Mutations in a minibinder against a Cyclonatronum acetyltransferase

Target, a GNAT family acetyltransferase from Cyclonatronum (possibly one domain of the protein): MTITVKIADYEDPQDAAALLNILNSYSRDTMGQGHNLDPYVIENLIAELEDFPTAVSFLAYADGQPAGLANCFLGLSTFSARRLMNIHDLAVLPEFRGHGVGRKLLEAVETRARQMRCCKITLEVRDDNRAKALYLRHGYKPGTPEMLFWSKGLEVRGEGG

Starting binder, 63 residues: KLTVDEKIARLERRYREKMAFILSALRYDDDEEERAGVLAVAAEAREIFERARGRLEEEKARQ

A model of the two together, with the target as the first chain:
């Protein structure tokens, strides 16, 4: 099985479709949302990514078939006054798991982060997610002491909030 | 609904913004290897932009 990774071209219909399909598969997973992406997301996400200058998405292909993605955003580490790369989504289609797709995606992300002069790569992972083993093997570590990821929902105009 | 010309203008604006962000990673005191890394990212972004513009120009030619 030959695995290649490319920077996604959001304007390429084939890449856009691959991103949505893989993200929707992940959304259905228990580590995702447990259900399909909302129609609004399917219709608008690619255009929103195109408008986000800091967005970088990676697509992994296994023998020419879309197999996985990493959706990333460049941010700023204020304590370092340097860029960081945040991995927002890392997903491998179930039929392609166990073949090194996740590793290849992380390698591509790290290469790009270094090219963009980032001081670190960050992510949020559930404590019960099997992907923790992959992250630990590649040098990712939890904060000490552990930090909680908190959120507050805000209503979006026109959606009924 | 955007016309093809409006889609091209949007693509060019997005490209300029993304390129500005990429090139802002260049620093005065970087060594040549570090600068080459940023410039490689810029070159890739240009290539992606040119392919996307090419697809829209073909669409325009069919109208």
């Amino acid at each position: 099985m030959t695995i290649t990774v490319k920077i996604a071209d959001y304007e390429d219909p084939q890449d856009a479709a691959a991103l949505l399909n893989i993200l929707n598969s992940y959304s259905r997973d228990t580590m995702g949302q447990g259900h399909n992406l909302d129609p609004y997301v399917i219709e608008n996400l690619i255009a929103e990514l195109e408008d986000f200058p800091t967005a970088v998405s990676f697509l992994a292909y296994a023998d020419g078939q879309p197999a996985g993605l990493a959706n990333c955003f460049l941010g700023l580490s204020t304590f370092s006054a340097r860029r960081l790369m945040n991995i927002h989504d890392l997903a491998v289609l179930p039929e392609f798991r166990g073949h090194g797709v996740g590793r290849k995606l992380l390698e591509a992300v790290e290469t790009r982060a270094r090219q963009m002069r980032c001081c670190k790569i960050t992510l949020e992972v559930r404590d019960d997610n099997r992907a923790k083993a992959l992250y630990l093997r590649h040098g990712y570590k939890p904060g000490t002491p552990e930090m909680l990821f908190w959120s507050k929902g805000l209503e979006v105009r026109g959606e009924g909030g | 609904k955007l016309t093809v010309d409006e889609k091209i203008a949007r693509l060019e604006r997005r490209y300029r913004e993304k390129m500005a962000f990429i090139l802002s990673a260049l620093r005065y005191d970087d060594d040549e290897e570090e600068r080459a890394g940023v410039l490689a990212v810029a070159a890739e972004a240009r290539e992606i932009f040119e392919r996307a513009r090419g697809r829209l120009e073909e669409e325009k030619a069919r109208q």

The site on the target had an acidic side (D9, E11, D12, E50 and D51) and a basic side (R82, R83, R112 and R117), with nonpolar surface supplied by I7, P53, L74 and M116. The binder met it with two helices and their connecting loop. All complexes were modeled, and all binding outcomes were predicted from those models rather than measured. Each trial mutated the best design so far, called the parent sequence. Mutations always refer to the binder.

Trial 1 combined R13I in helix 1 with A52Y in helix 2 and scored below the parent sequence. Isoleucine gave up the salt bridge from binder R13 to target D51. The tyrosine kept alanine's contact with target E11 and added packing and a hydrogen bond to target D9, but binder L11 and E44 lost their packing on the target. The new contacts apparently did not repay these losses.

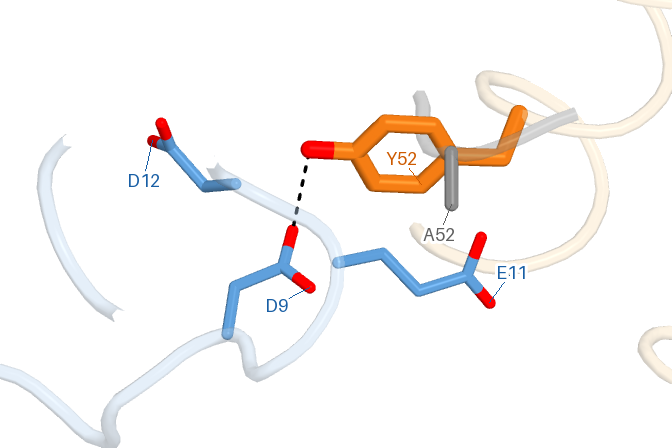
A52Y is shown near target D9, E11 and D12, with the old side chain in gray, the new one in orange and target residues in blue. The close-ups each come from a single predicted structure, whose polar contacts are dashed; some don't hold up in repeat predictions, and the text doesn't count them.

In trial 2, Y28H in the loop and E34A in helix 2 were together expected to enhance affinity. Neither residue at position 28 held a steady target contact, and A34 still lay against target R117 but could not form glutamate's salt bridge. Elsewhere, binder K18 gained hydrogen bonds to the backbone of target P53 and A55. These may have helped, although the contacts at the mutated positions did not explain the gain. Both mutations were carried forward.

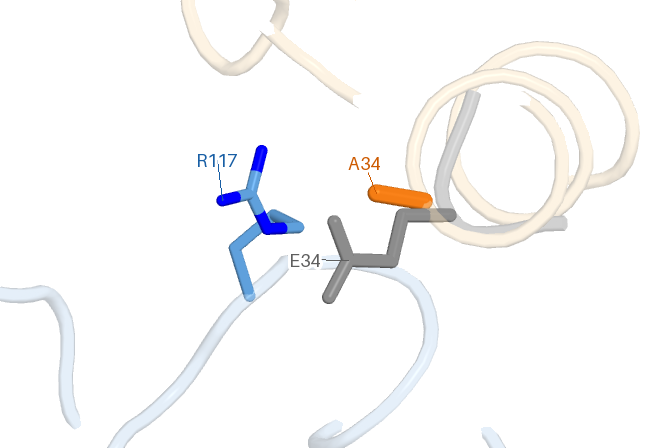
E34A is shown beside target R117.

Trial 3 paired R14K in helix 1 with A52V and scored far below the parent sequence. Binder R14 had formed salt bridges with target E11, E50 and D51, of which lysine kept only the last. Valine touched target E11 as alanine had, while binder L11 and K18 lost contacts. Arginine's broad guanidinium group can engage several carboxylates at once, so positive charge alone may have been insufficient here.

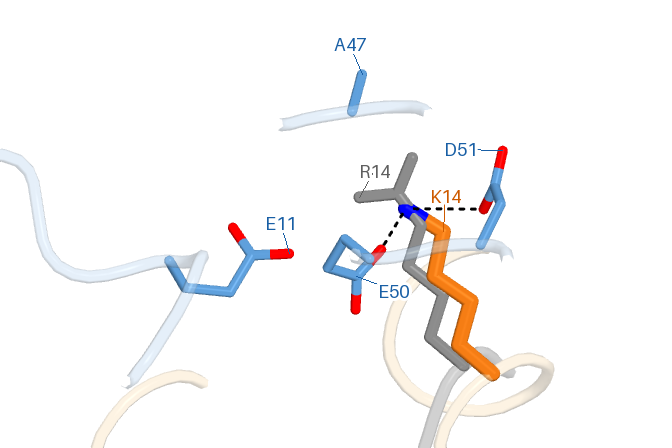
R14K is shown among target E11, A47, E50 and D51.

Trial 4, E17V in helix 1 with E44V in helix 2, left predicted affinity about unchanged. V17 packed against target P53, which glutamate had only grazed. V44 stayed against target I7 but lost the salt bridge to target R112. The two effects may have canceled, or both may have been small. The parent sequence was retained.

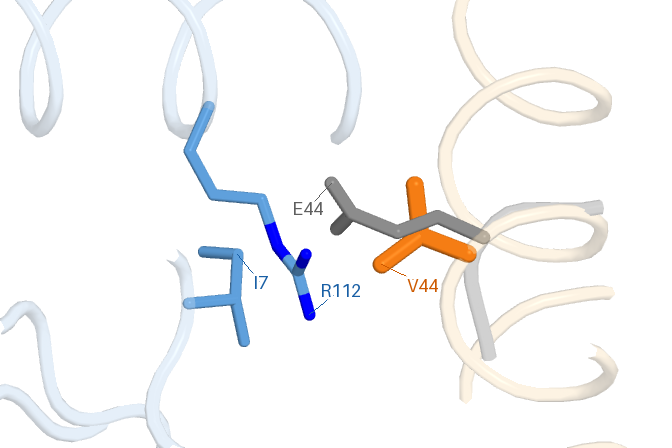
E44V is shown with target I7 and R112.

For trial 5, K18D, S24Y, E44Q and A52F were expected to reduce affinity sharply. The variant could not be placed reliably on the target, so its contacts were unknown. In helix 1, aspartate removed the amine that had bonded to the target backbone at P53 and A55, and a bulky ring replaced the serine bonded to target R83. In helix 2, glutamine removed the charge facing target R112, and phenylalanine added bulk beside target E11. No single cause could be identified.

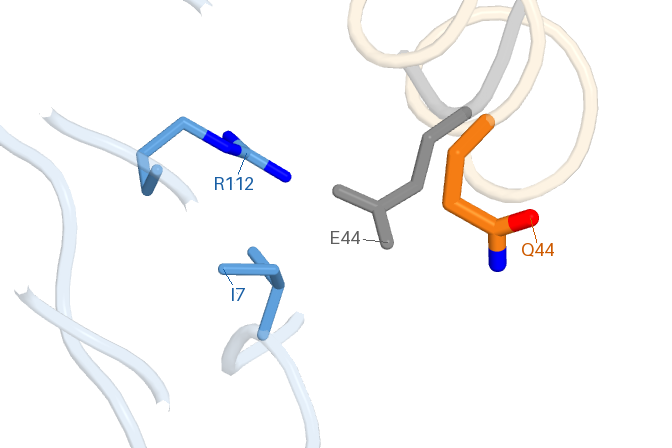
E44Q, laid onto the earlier design's pose, is shown with target I7 and R112.

Trial 6 introduced G37H and R55N, both in helix 2, and scored well below the parent sequence. No dependable binding position emerged. Binder R55 had paired with target D9 and rested against target D12, a role ill suited to short, neutral asparagine. Binder G37 had lain at the margin of target Q115, where histidine may have lacked room.

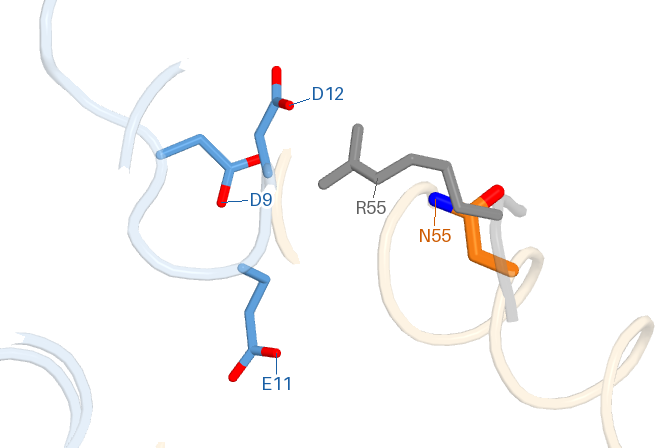
R55N is shown near target D9, E11 and D12.

With R14E, E17D, I22M and S24W in helix 1, trial 7 was expected to reduce affinity greatly. The arrangement of the complex was uncertain. Reversing the charge at position 14 would have set a carboxylate against target E11, E50 and D51, making repulsion a plausible cause. However, the mutations also altered the residues next to target P53, M116 and R83, respectively.

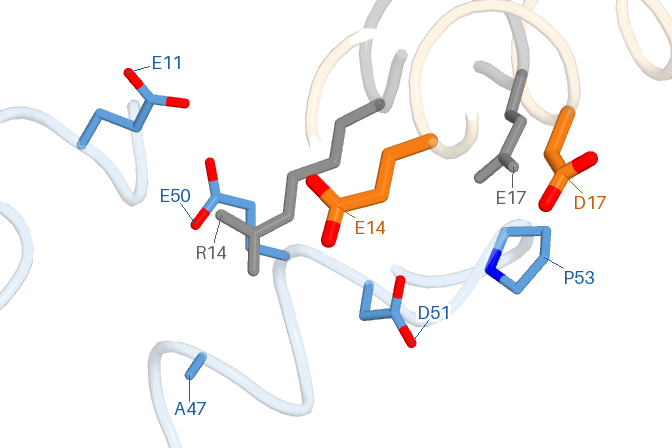
R14E and E17D are shown with target E11, A47, E50, D51 and P53.

Trial 8 joined K18H to A34F, and the pair scored far below the parent sequence. Modeling did not settle on a trustworthy complex. Histidine is shorter than lysine and mostly neutral, so it may have failed to reach the backbone of target P53 and A55. Phenylalanine also put a large ring where alanine had fitted against target R117.

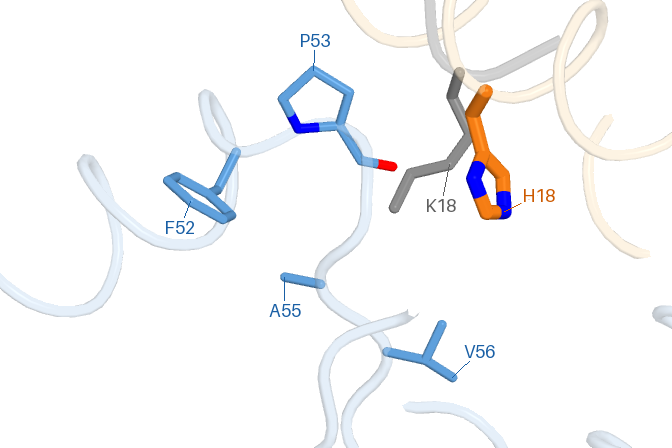
K18H is shown near target F52, P53, A55 and V56.

Trial 9, E17D with I48R in helix 2, scored above the parent sequence. D17, like glutamate, hardly met target P53. R48 preserved isoleucine's packing on target I7 and D9 and added hydrogen bonds to the backbone of target I7 and A8, despite approaching the like charge of target K6. Binder R14 gained a bond to the backbone of target A47, while binder R55 lost its contacts with target D9 and D12, and binder E44 left target I7. The added hydrogen bonds offered a plausible explanation, and both mutations were kept.

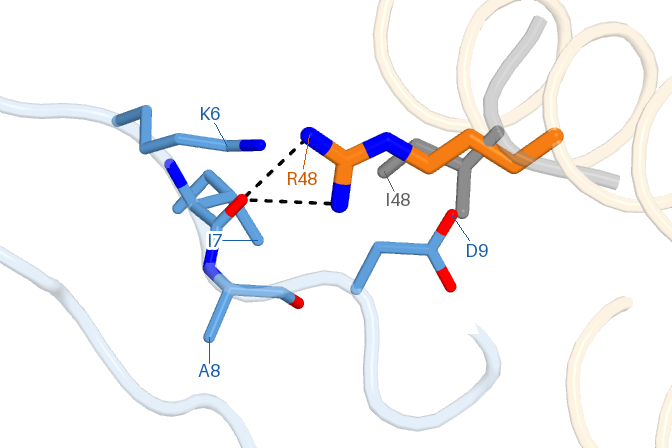
I48R is shown with target K6, I7, A8 and D9.

In trial 10, A25E in helix 1 and D30L in the loop were expected to reduce affinity substantially. Alanine had made only marginal contact, whereas E25 packed against target R83 and R117 and formed a salt bridge with the former. L30 touched target R117 but lacked aspartate's salt bridge. Binder R14 and K18 also lost their bonds to the target backbone, suggesting a disturbance well beyond the mutated positions.

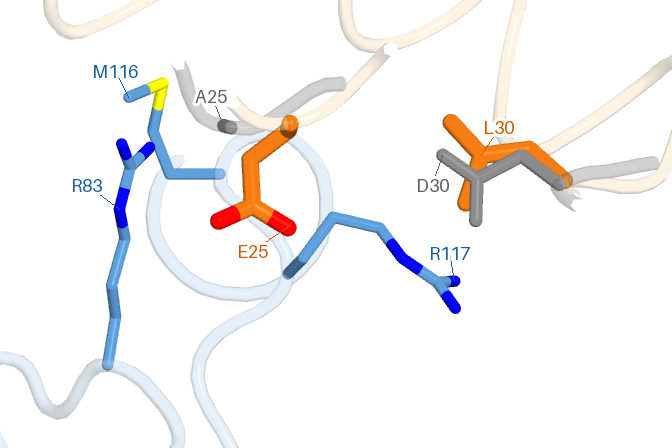
A25E and D30L are shown with target R83, M116 and R117.

Trial 11 carried R14D, A25M, R27N and R48L and scored far below the parent sequence. Its placement was too uncertain to assign contacts. R27N in the loop removed a positive charge near target R82, but A25M added bulk beside target M116, and R48L removed the side chain that had bonded to the target backbone. R14D again aimed an acid at the target's acidic cluster, a likely contributor.

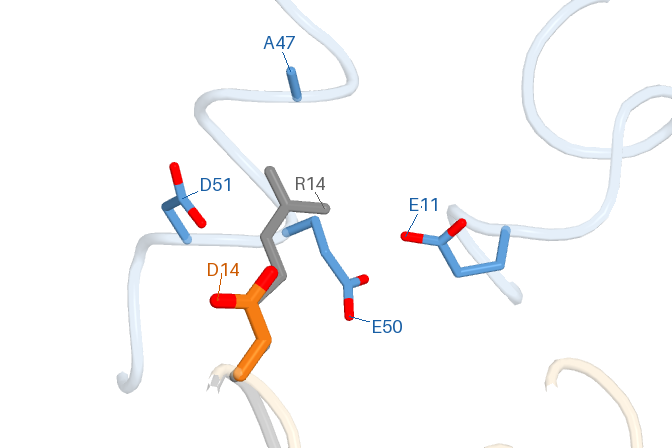
R14D is shown among target E11, A47, E50 and D51.

A25E and R48F, in trial 12, scored about level with the parent sequence. E25 formed a salt bridge with target R83 and a backbone hydrogen bond with target R117, but binder F21 lost its packing on target M116. F48 covered target I7 and D9, giving up both arginine's hydrogen bonds and its unfavorable approach to target K6. Gains and losses appeared to balance, and neither mutation was adopted.

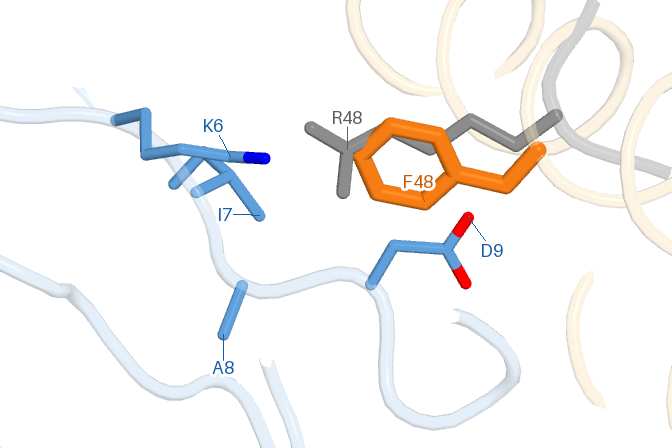
R48F is shown with target K6, I7, A8 and D9.

Trial 13 combined A34E, A40E, R46Q and R48F, all in helix 2, and was expected to enhance affinity. E34 restored the original salt bridge with target R117, and E40 hydrogen-bonded to target Q115, which alanine had only brushed. F48 again packed on target I7 and D9, and binder E44 regained target I7. Position 46 made no lasting contact before or after. The acids plausibly suited this basic side of the site, although no mutation could be credited alone. All four entered the parent sequence.

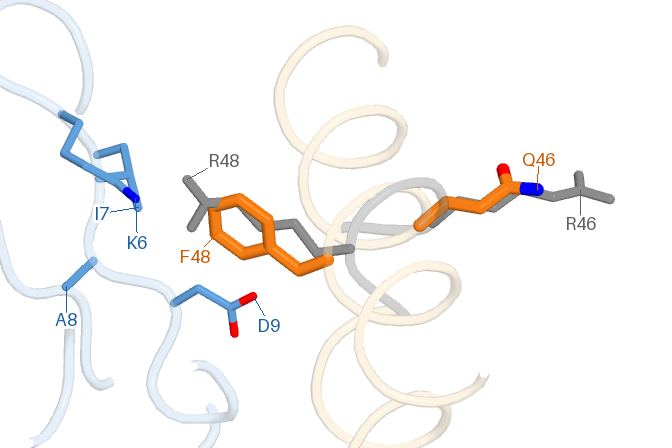
R48F and R46Q are shown with target K6, I7, A8 and D9.

Trial 14 paired A25E with E32D in helix 2 and scored below the parent sequence. Position 32 stayed clear of the target. E25 paired with target R83 and pressed against target M116, while binder F21 lost M116 and binder E34 lost target R117. The new glutamate seemed to displace existing contacts.

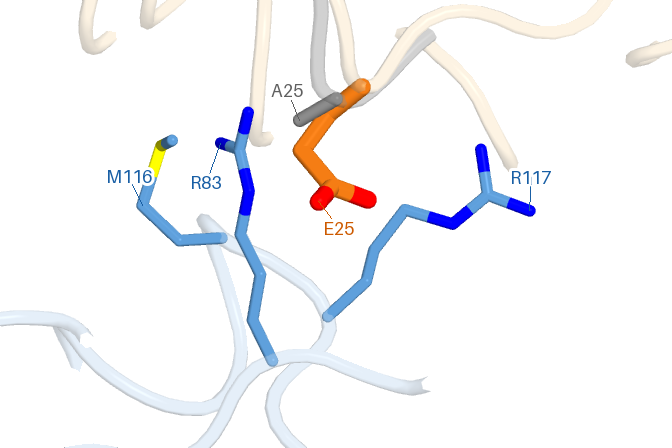
A25E is shown with target R83, M116 and R117.

K18L, F21E, R27L and E34L, in trial 15, were expected to reduce affinity severely. The model gave no credible binding mode. Binder F21 in helix 1 had packed against target P53, T54, L74, R83 and M116, and burying a carboxylate on that largely nonpolar patch would probably be costly. Leucine also could not supply the hydrogen bonds of binder K18 or the salt bridge of binder E34. Removing the charge near target R82 and R117 through R27L did not rescue the variant.

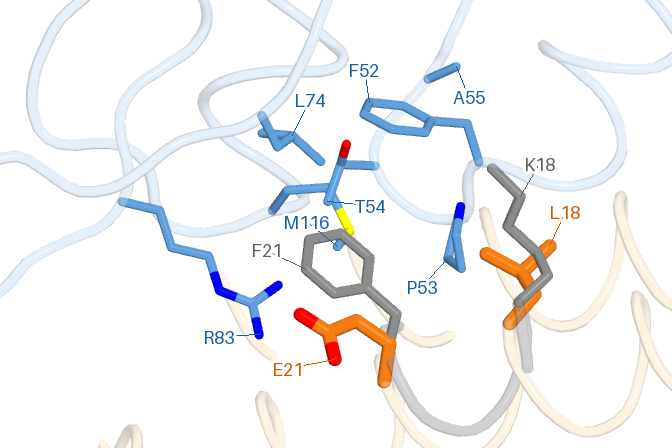
F21E and K18L, laid onto the earlier design's pose, are shown with target F52, P53, T54, A55, L74, R83 and M116.

In trial 16, A25E with D30V scored below the parent sequence. E25 bridged to both target R83 and R117, while valine kept only packing against R117 in place of aspartate's salt bridge. Binder F21 again lost target M116, and binder E34 no longer packed on target R117. One acid had in effect been traded for another, apparently at a cost to packing.

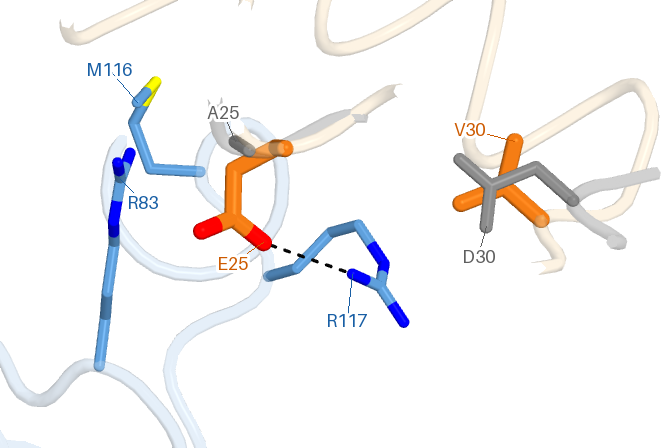
A25E and D30V are shown with target R83, M116 and R117.

Trial 17, M19Q in helix 1 with A25E, was expected to reduce affinity. Neither methionine nor glutamine engaged the target consistently. E25 paired with target R83 and R117, but binder E34 lost R117 and binder F21 lost target M116. The two glutamates may have competed for one arginine.

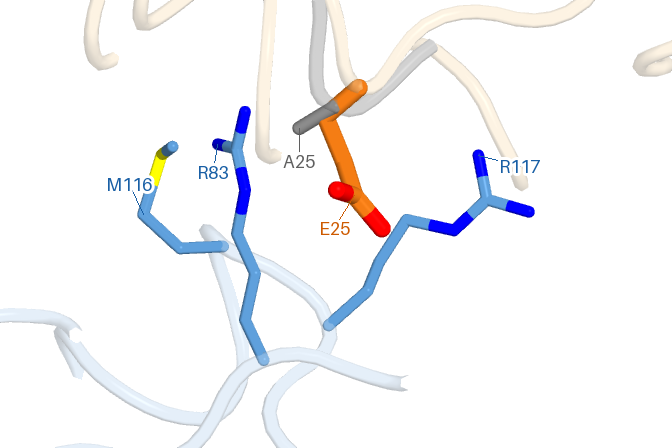
A25E is shown with target R83, M116 and R117.

Trial 18 combined I8F in helix 1 with A25E and scored below the parent sequence. Position 8 had no stable target contact with either side chain. E25 formed its salt bridge with target R83, and binder R14, F48 and R55 gained contacts at the acidic side. Yet binder F21 again lost target M116, and binder E34 its salt bridge to target R117. Similar losses with different partner mutations suggested that E25 crowded its neighbors.

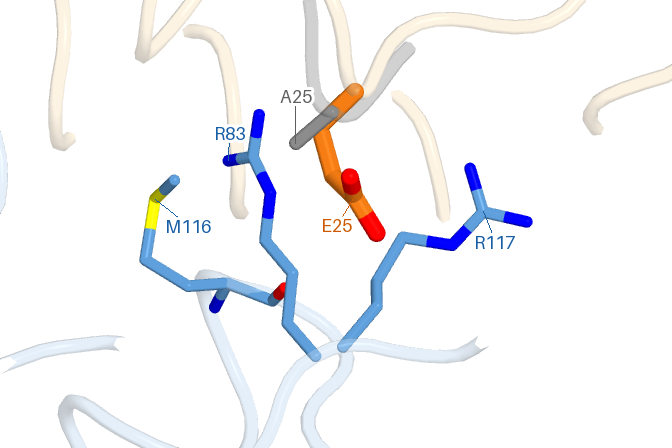
A25E is shown beside target R83, M116 and R117.

The best design came from trial 13. It differed from the start by E17D, Y28H, A40E, R46Q and I48F, scored far above it, and had a confidently predicted interface.

Final binder: KLTVDEKIARLERRYRDKMAFILSALRHDDDEEERAGVLEVAAEAQEFFERARGRLEEEKARQ

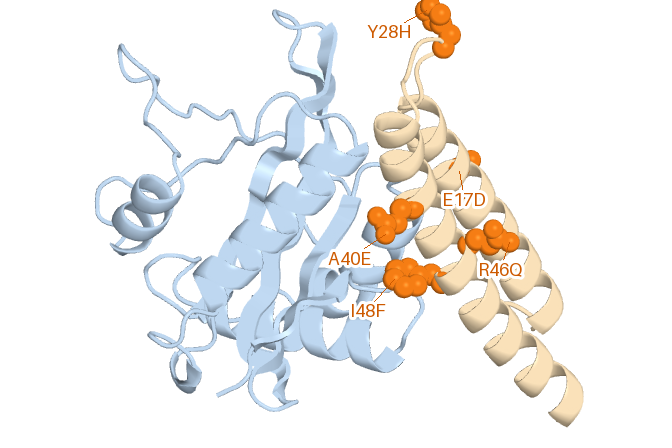
The final complex is shown with the target in pale blue, the binder in pale orange and side chains that differ from the start as orange spheres.

Overall, the predictions favored a binder with charges complementary to each side of the site and nonpolar packing between them, although mutations were never tested singly. Binder R13 and especially R14 suited the acidic cluster of target E11, E50 and D51, with binder R51 and R55 near target D9 and E11. Binder K18 reached the target backbone at P53 and A55. Binder F21 covered the patch around target L74 and M116, supported on M116 by binder I22 and V41, while the small S24 bonded to target R83. On the basic side, binder D30 and E34 paired with target R117, E40 bonded to target Q115, and E44 paired with target R112, though positions 34 and 44 tolerated small nonpolar residues. Position 48 accepted phenylalanine or arginine against target I7 and D9.

The predictions disfavored variants that replaced binder R14 or K18, charged position 21, removed the acid at position 30, or enlarged positions 24 or 52. They also favored keeping alanine at position 25, where glutamate always gained a salt bridge but cost other contacts and never appeared in an improved design.